The target is a DUF2795 domain-containing protein from Actinomycetota.

Target sequence (residues cited without a prefix): MALKVEELRDEYMDRLLDRITEVRYPSKELLDRAENLAYTPEQAERLVRYLIATVENARYPSHQLMDRVERILFGIPGR

Starting antibody Fv (heavy chain H: and light chain L:, each numbered sequentially): VH: EVQLEESGPELVRPGTSVKISCKASGYTFTDAFIGWVKQRPGHGFEWIGDIDPENGEITNNEKFRGKAILTADTSSSTAYMQLSSLTSEDSAVYFCARVTTLGREVRYWGQGTSVTVSS VL: DIVLTQAAFSNPVTLGASASISCRSSKSLVNSAGINLLYWYLQKPGQSPQLLIYQGSYRRSGAPDRFSGSGSGTDFTLRISRVEAEDVGVYYCAQSLESPITFGGGTKLEIK

Predicted structure:
């Protein structure tokens, strides 16, 4: 039971990250879920690298996007 | 469910043009680029180009500049590729593809459209 | 254009054995965010390609967990554990680091 739950958590995170990385405009809710639910260093790294790529591609990256990167990398409370 | 449905096979004469359609469903059409890929025996896959349905912007492989014209119709969720001045070198299977806008990653493929150019 | 090199045939494998397929790039495929822009597709006989692995190592949701990707930069490997009859087909790598998108020549998986 406990092993199956951990596998389901990883499967859910994979689906969430697949969704986030394949859509043009992932919602704030999707990004919030990924940020709050990432529980392995590998999951967090995957999300952060995606967010960094998004910031580098944006002409005018939003403050919300940059705040999200900073929360994950530096542990800064959201504003 | 994401689906890309291409138009049926084409048998055409040299020097003519053909227009292939790719109808998208199961997602918001402007959420991704539509790309086009050529497959011939012995030549593998060749990228033709892609179109952003949101604004009509096109990225072409220079090899296909002047050969392929890409368009998209958001009202019908359909992308098109017109091939002009057909020769036997254009005989191939052509796939449309759903391509991510950030990394230009091909995540979904149509079923393919066979084009045969014969005299 | 970035050239991706694959051997045309894998070593034949028996059902249930493991297989490895290699892809070598003429240029590093790591972008400025540290992401490998390398993808693995399977084209089964008579079908369109299907995505198995994206960004070098992430398995597409719904792809069998027998498939795994590894490598970084210029050298990438697709591994198939416990090969099944349905895995027969041609495996292609592709890159999206630079336009135009390019594909490897494909590696045919053979079962003895």

All structures and outcomes described here are computational predictions, and none has been checked by experiment.

## Step 1: H:R98M

The replacement H:R98M, in CDR-H3, ranks far worse than the starting design, which remains the working design. Arginine forms a salt bridge with the helical residue E22, whereas methionine merely rests against it. The antibody also shifts on the target, and H:R107 and L:Y54 lose contacts with D18. The arginine probably helps to position the binder on this acidic patch.

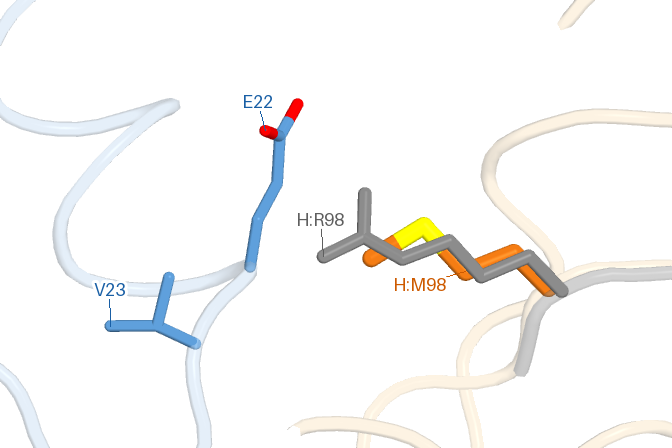
H:R98M near target E22 and V23, with the old side chain in gray, the new one in orange and target residues in blue. Dashes in these pictures mark polar contacts in a single prediction; a bond that most other predictions lack is treated as absent in the text.

## Step 2: L:Y58V and L:S61T

Together, L:Y58V and L:S61T in CDR-L2 rank far worse. Valine still meets R46, and threonine keeps the backbone hydrogen bond to D18 while adding another bond to it and contact with R15. Elsewhere, the H:R98–E22 salt bridge and the L:A33–I52 contact disappear. These losses may outweigh the local gains, but neither replacement can be blamed individually.

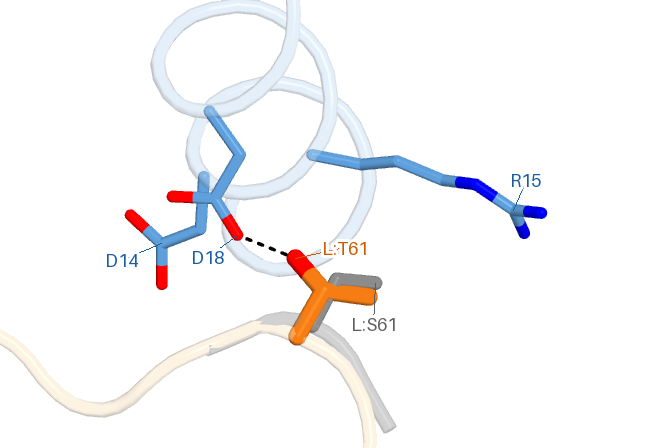
L:S61T beside target D14, R15 and D18.

## Step 3: H:L102V

H:L102V ranks better and becomes the working design. Leucine at this CDR-H3 position lies against Y50, A53, T54 and N57 on a target helix; valine retains all but N57. The shorter hydrophobic side chain may fit this surface more comfortably, although no new contact accounts for the gain.

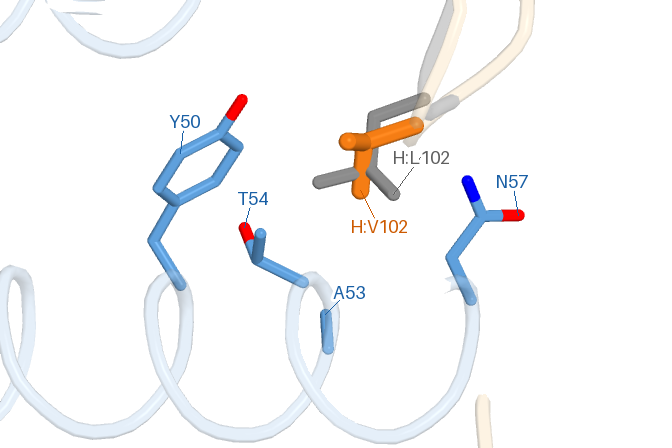
H:L102V with target Y50, A53, T54 and N57.

## Step 4: H:R107Y

With H:R107Y in CDR-H3, the design ranks far worse. Arginine pairs with D18, hydrogen-bonds to its backbone and to T21, and lies along T21 and E22. The tyrosine variant cannot be placed reliably, so its contacts are unknown. A rigid, neutral ring is plausibly a poor substitute for a flexible cation between acidic residues.

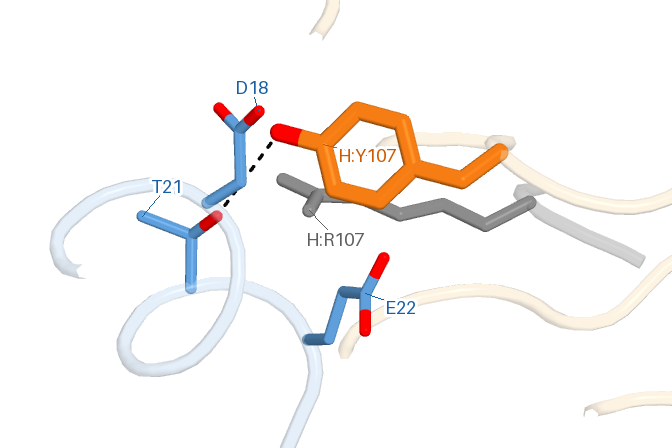
H:R107Y near target D18, T21 and E22.

## Step 5: H:T101Y and L:Y54K

The combination of H:T101Y in CDR-H3 and L:Y54K in the framework ranks far worse. H:Y101 preserves contact with R24 and reaches N57, bonding to its backbone. L:K54 forms a salt bridge with D18, but gives up tyrosine's packing there and its hydrogen bonds to D18 and R46. Nearby heavy-chain contacts rearrange too, so the new interactions may come at the expense of overall fit. The replacements' separate effects are unresolved.

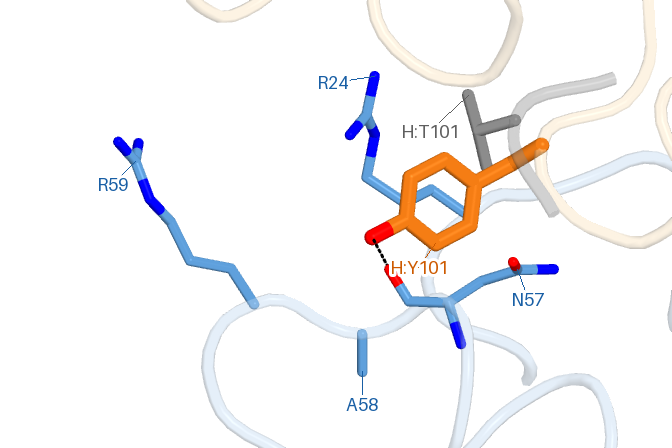
H:T101Y with target R24, N57, A58 and R59.

## Step 6: L:A33Q

L:A33Q, in CDR-L1, also ranks far worse. Like alanine, glutamine bonds through its backbone to R49 and sits against I52 and A53. It adds a hydrogen bond to E56, but neighbouring L:S32 loses its own. This exchange hardly explains so large a drop; the longer polar side chain may be awkward against the hydrophobic helix surface.

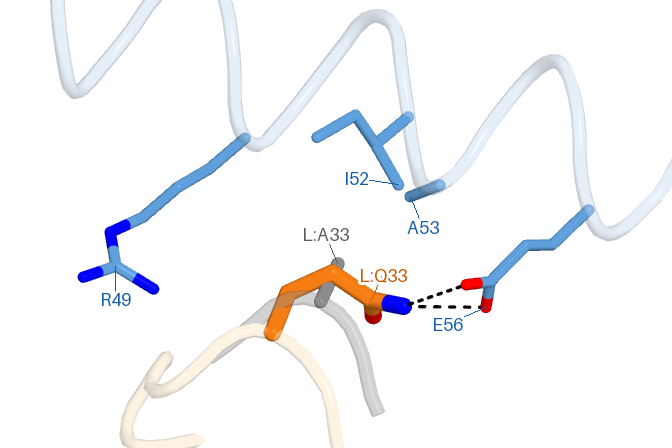
L:A33Q beside target R49, I52, A53 and E56.

## Step 7: L:R60Y and L:S61N

The CDR-L2 pair L:R60Y and L:S61N ranks better, and both are carried forward. In the preceding working design, L:R60 only grazes D18, and L:S61 is similarly loose against R15 and D18. Tyrosine now rests on D18 and hydrogen-bonds to E22, while asparagine contacts R15 and bonds through its backbone to D18. New links also join L:R59 to R15, L:Y54 to the D18 backbone and H:R107 to E22. The gain probably reflects closer seating of the whole loop.

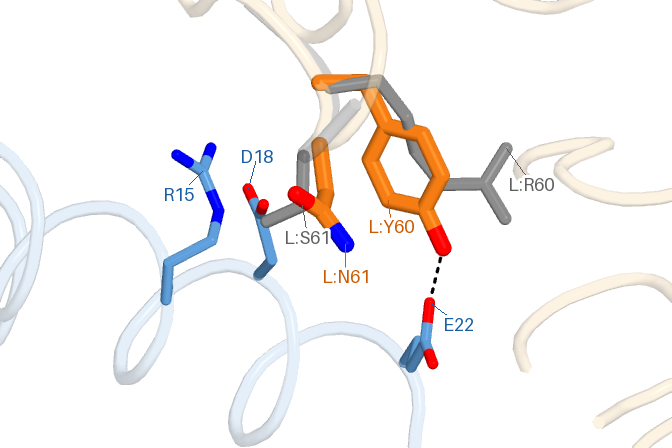
L:R60Y and L:S61N with target R15, D18 and E22.

## Step 8: H:Y108F

H:Y108F in CDR-H3 leaves the ranking about the same and is not retained. Removing the hydroxyl eliminates a hydrogen bond to E22, but the ring stays against that residue. The bond therefore appears dispensable.

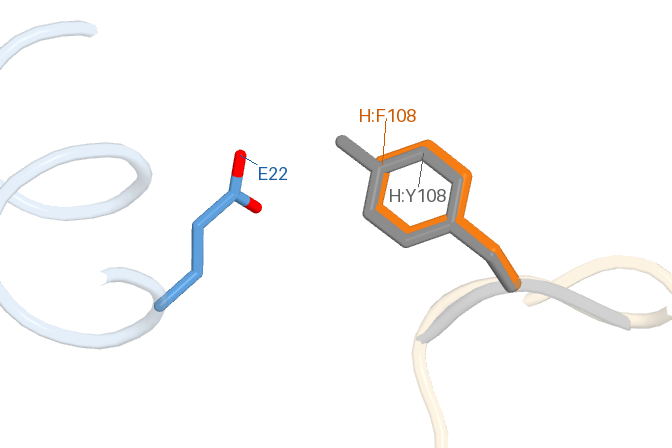
H:Y108F beside target E22.

## Step 9: H:G103L

Introducing H:G103L gives a design that ranks better and takes over as the working design. Glycine has no lasting contact with the target, whereas leucine lies against Y50. It probably extends the hydrophobic patch that its CDR-H3 neighbour H:V102 already covers.

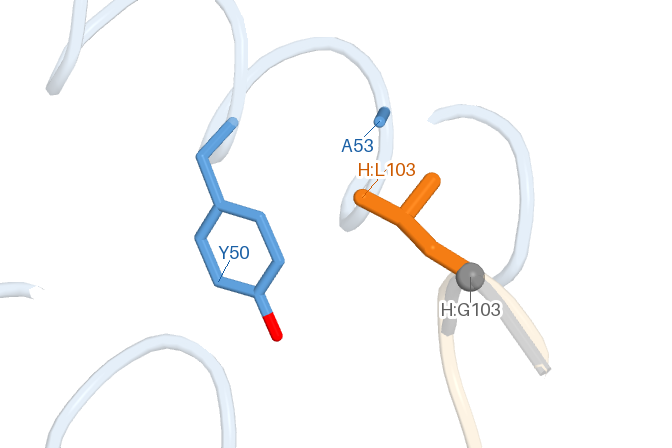
H:G103L near target Y50 and A53.

## Step 10: H:Y108P

The H:Y108P variant ranks worse. Proline keeps neither the hydrogen bond nor the packing of tyrosine against E22, and adjacent H:R107 loses its bond to the D18 backbone and its packing on T21. Since phenylalanine is tolerated, the likely causes are the missing aromatic ring and proline's constraint on the loop.

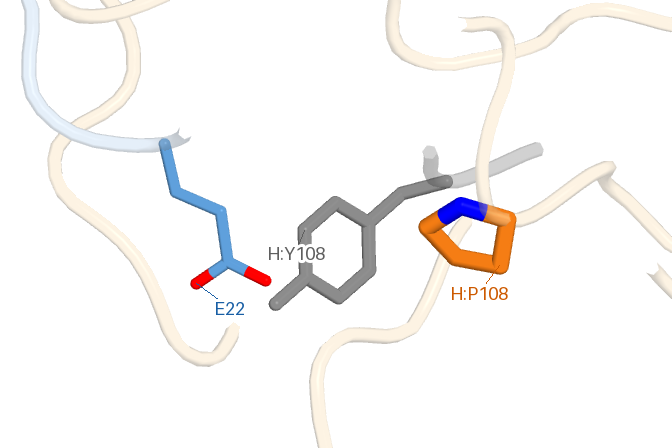
H:Y108P near target E22.

## Step 11: H:D31F

H:D31F, in CDR-H1, ranks about the same and is set aside. Aspartate touches the target loop at R24; phenylalanine does too, adding contact with Y25 and a backbone-to-backbone bond with R24. Meanwhile, H:R98 trades its E22 salt bridge for a bond to the E22 backbone. The gains may offset this trade, or both may matter little.

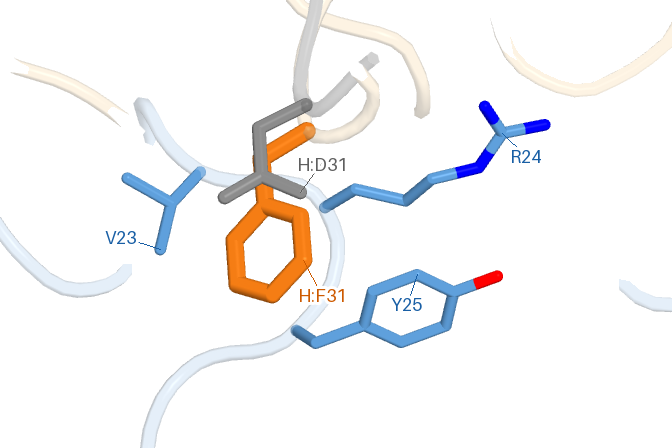
H:D31F with target V23, R24 and Y25.

## Step 12: L:Y60R

Reverting with L:Y60R makes little difference to the ranking, so tyrosine stays. Arginine keeps the packing on D18 and, in place of the hydrogen bond to E22, forms salt bridges with both acids. L:R59 loses its backbone bond to R15. Either side chain seems adequate, which suggests that step 7 does not depend on tyrosine alone.

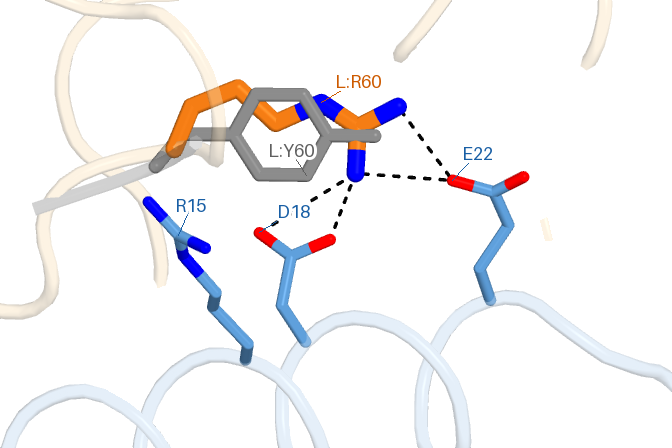
L:Y60R with target R15, D18 and E22.

## Step 13: H:T101V and L:N61S

With H:T101V and L:N61S together, the ranking is essentially unchanged, and neither is kept. Valine, similar in shape to threonine, still meets R24. Serine reproduces asparagine's contact with R15 and its backbone bond to D18, an interaction that needs no particular side chain.

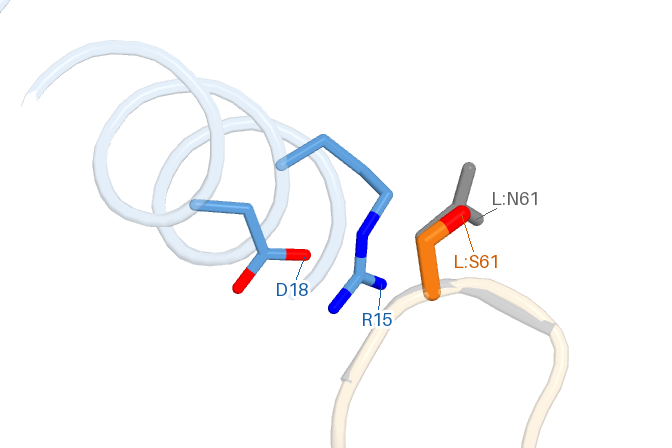
L:N61S beside target R15 and D18.

## Step 14: H:R107E

The charge reversal H:R107E ranks far worse. Arginine's hydrogen bonds to the D18 backbone and T21 vanish, and its salt bridge with E22 gives way to a close approach of like charges. H:R98 also loses its salt bridge, while H:Y108 and L:Y60 lose packing. Repulsion probably unsettles the whole network around E22.

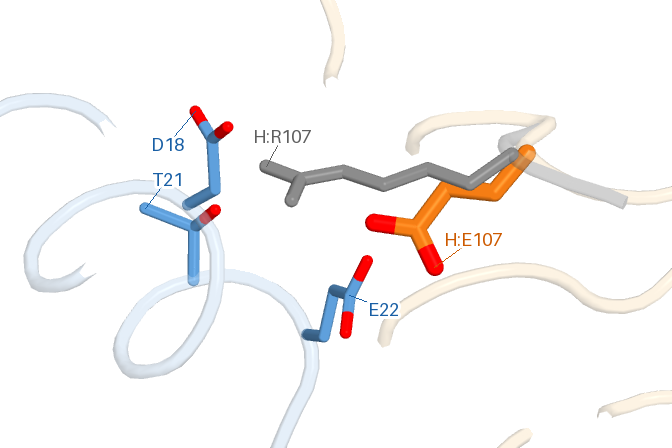
H:R107E near target D18, T21 and E22.

## Step 15: H:D52L and H:Y108V

Combining H:D52L in CDR-H2 with H:Y108V yields a design that ranks worse. Leucine cannot reproduce aspartate's salt bridge and scarcely reaches R24, while valine retains only a trace of tyrosine's contact with E22. H:E54 additionally loses its packing on R24 and its hydrogen bond to Y25. Either weakened site could be responsible.

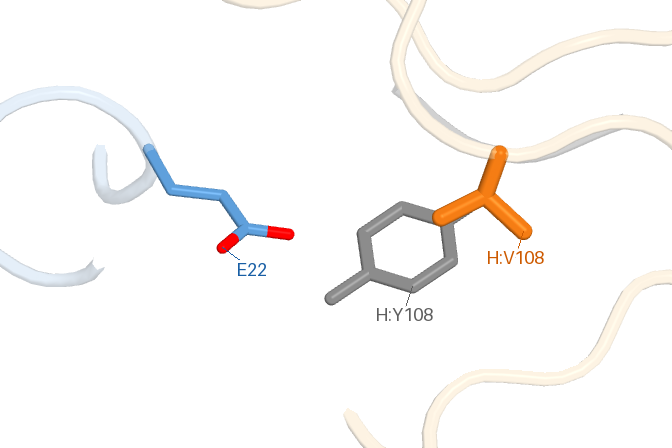
H:Y108V near target E22.

## Step 16: H:R107K and L:N61S

H:R107K with L:N61S ranks worse. Lysine maintains the E22 salt bridge and the T21 hydrogen bond, but not the bond to the D18 backbone or the packing on T21. Serine loses its bond to D18 and only brushes R15, and contacts made by H:R98, L:R59 and L:Y60 are lost. Because L:N61S is tolerated in step 13, lysine is the likelier cause, perhaps lacking the hydrogen-bonding span of arginine's guanidinium group.

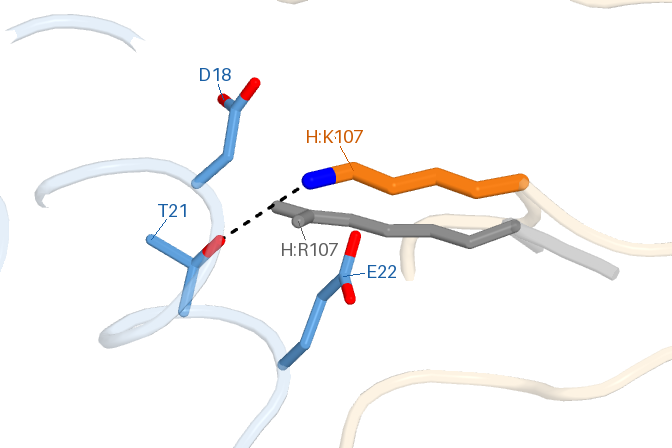
H:R107K with target D18, T21 and E22.

## Step 17: H:T30E

H:T30E in CDR-H1 ranks about level with the working design and is not adopted. Both residues bond to R24 through their backbone, so the side chain probably matters little.

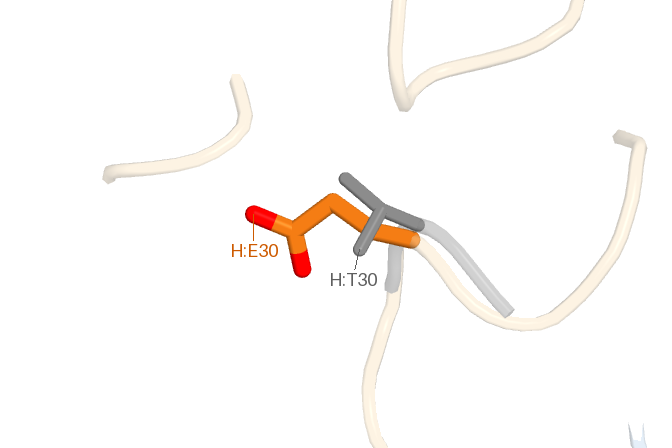
H:T30E, with no target residue close enough to be drawn.

## The final design and the target's preferences

The best design is that of step 9, carrying H:L102V, H:G103L, L:R60Y and L:S61N. It ranks far better than the start, and its interface is predicted with confidence.

Final sequence: VH: EVQLEESGPELVRPGTSVKISCKASGYTFTDAFIGWVKQRPGHGFEWIGDIDPENGEITNNEKFRGKAILTADTSSSTAYMQLSSLTSEDSAVYFCARVTTVLREVRYWGQGTSVTVSS VL: DIVLTQAAFSNPVTLGASASISCRSSKSLVNSAGINLLYWYLQKPGQSPQLLIYQGSYRYNGAPDRFSGSGSGTDFTLRISRVEAEDVGVYYCAQSLESPITFGGGTKLEIK

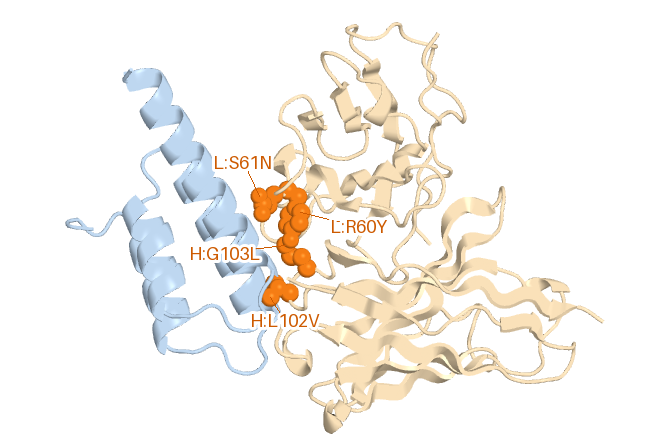
The final complex, with the target in pale blue, the binder in pale orange and side chains that differ from the start as orange spheres.

Around the acidic D18 and E22, the predictions favor arginine at H:98 and H:107, supported by an aromatic ring at H:108 and either tyrosine or arginine at L:60. L:61 can be asparagine or serine, with its backbone engaging D18. On the helix bearing Y50, A53 and T54, they favor aliphatic side chains, valine at H:102 and leucine at H:103, with the small L:A33 nearby. H:D52 and H:E54 complement R24, and L:Y54 and L:Y58 meet R46, although none of these is varied alone. H:30 and H:31 appear more permissive.

The predictions argue against neutral replacements at H:98 or H:107, an acid at H:107, proline at H:108 and glutamine at L:33. Added polar contacts do not reliably improve a design, particularly when established ones are lost in exchange.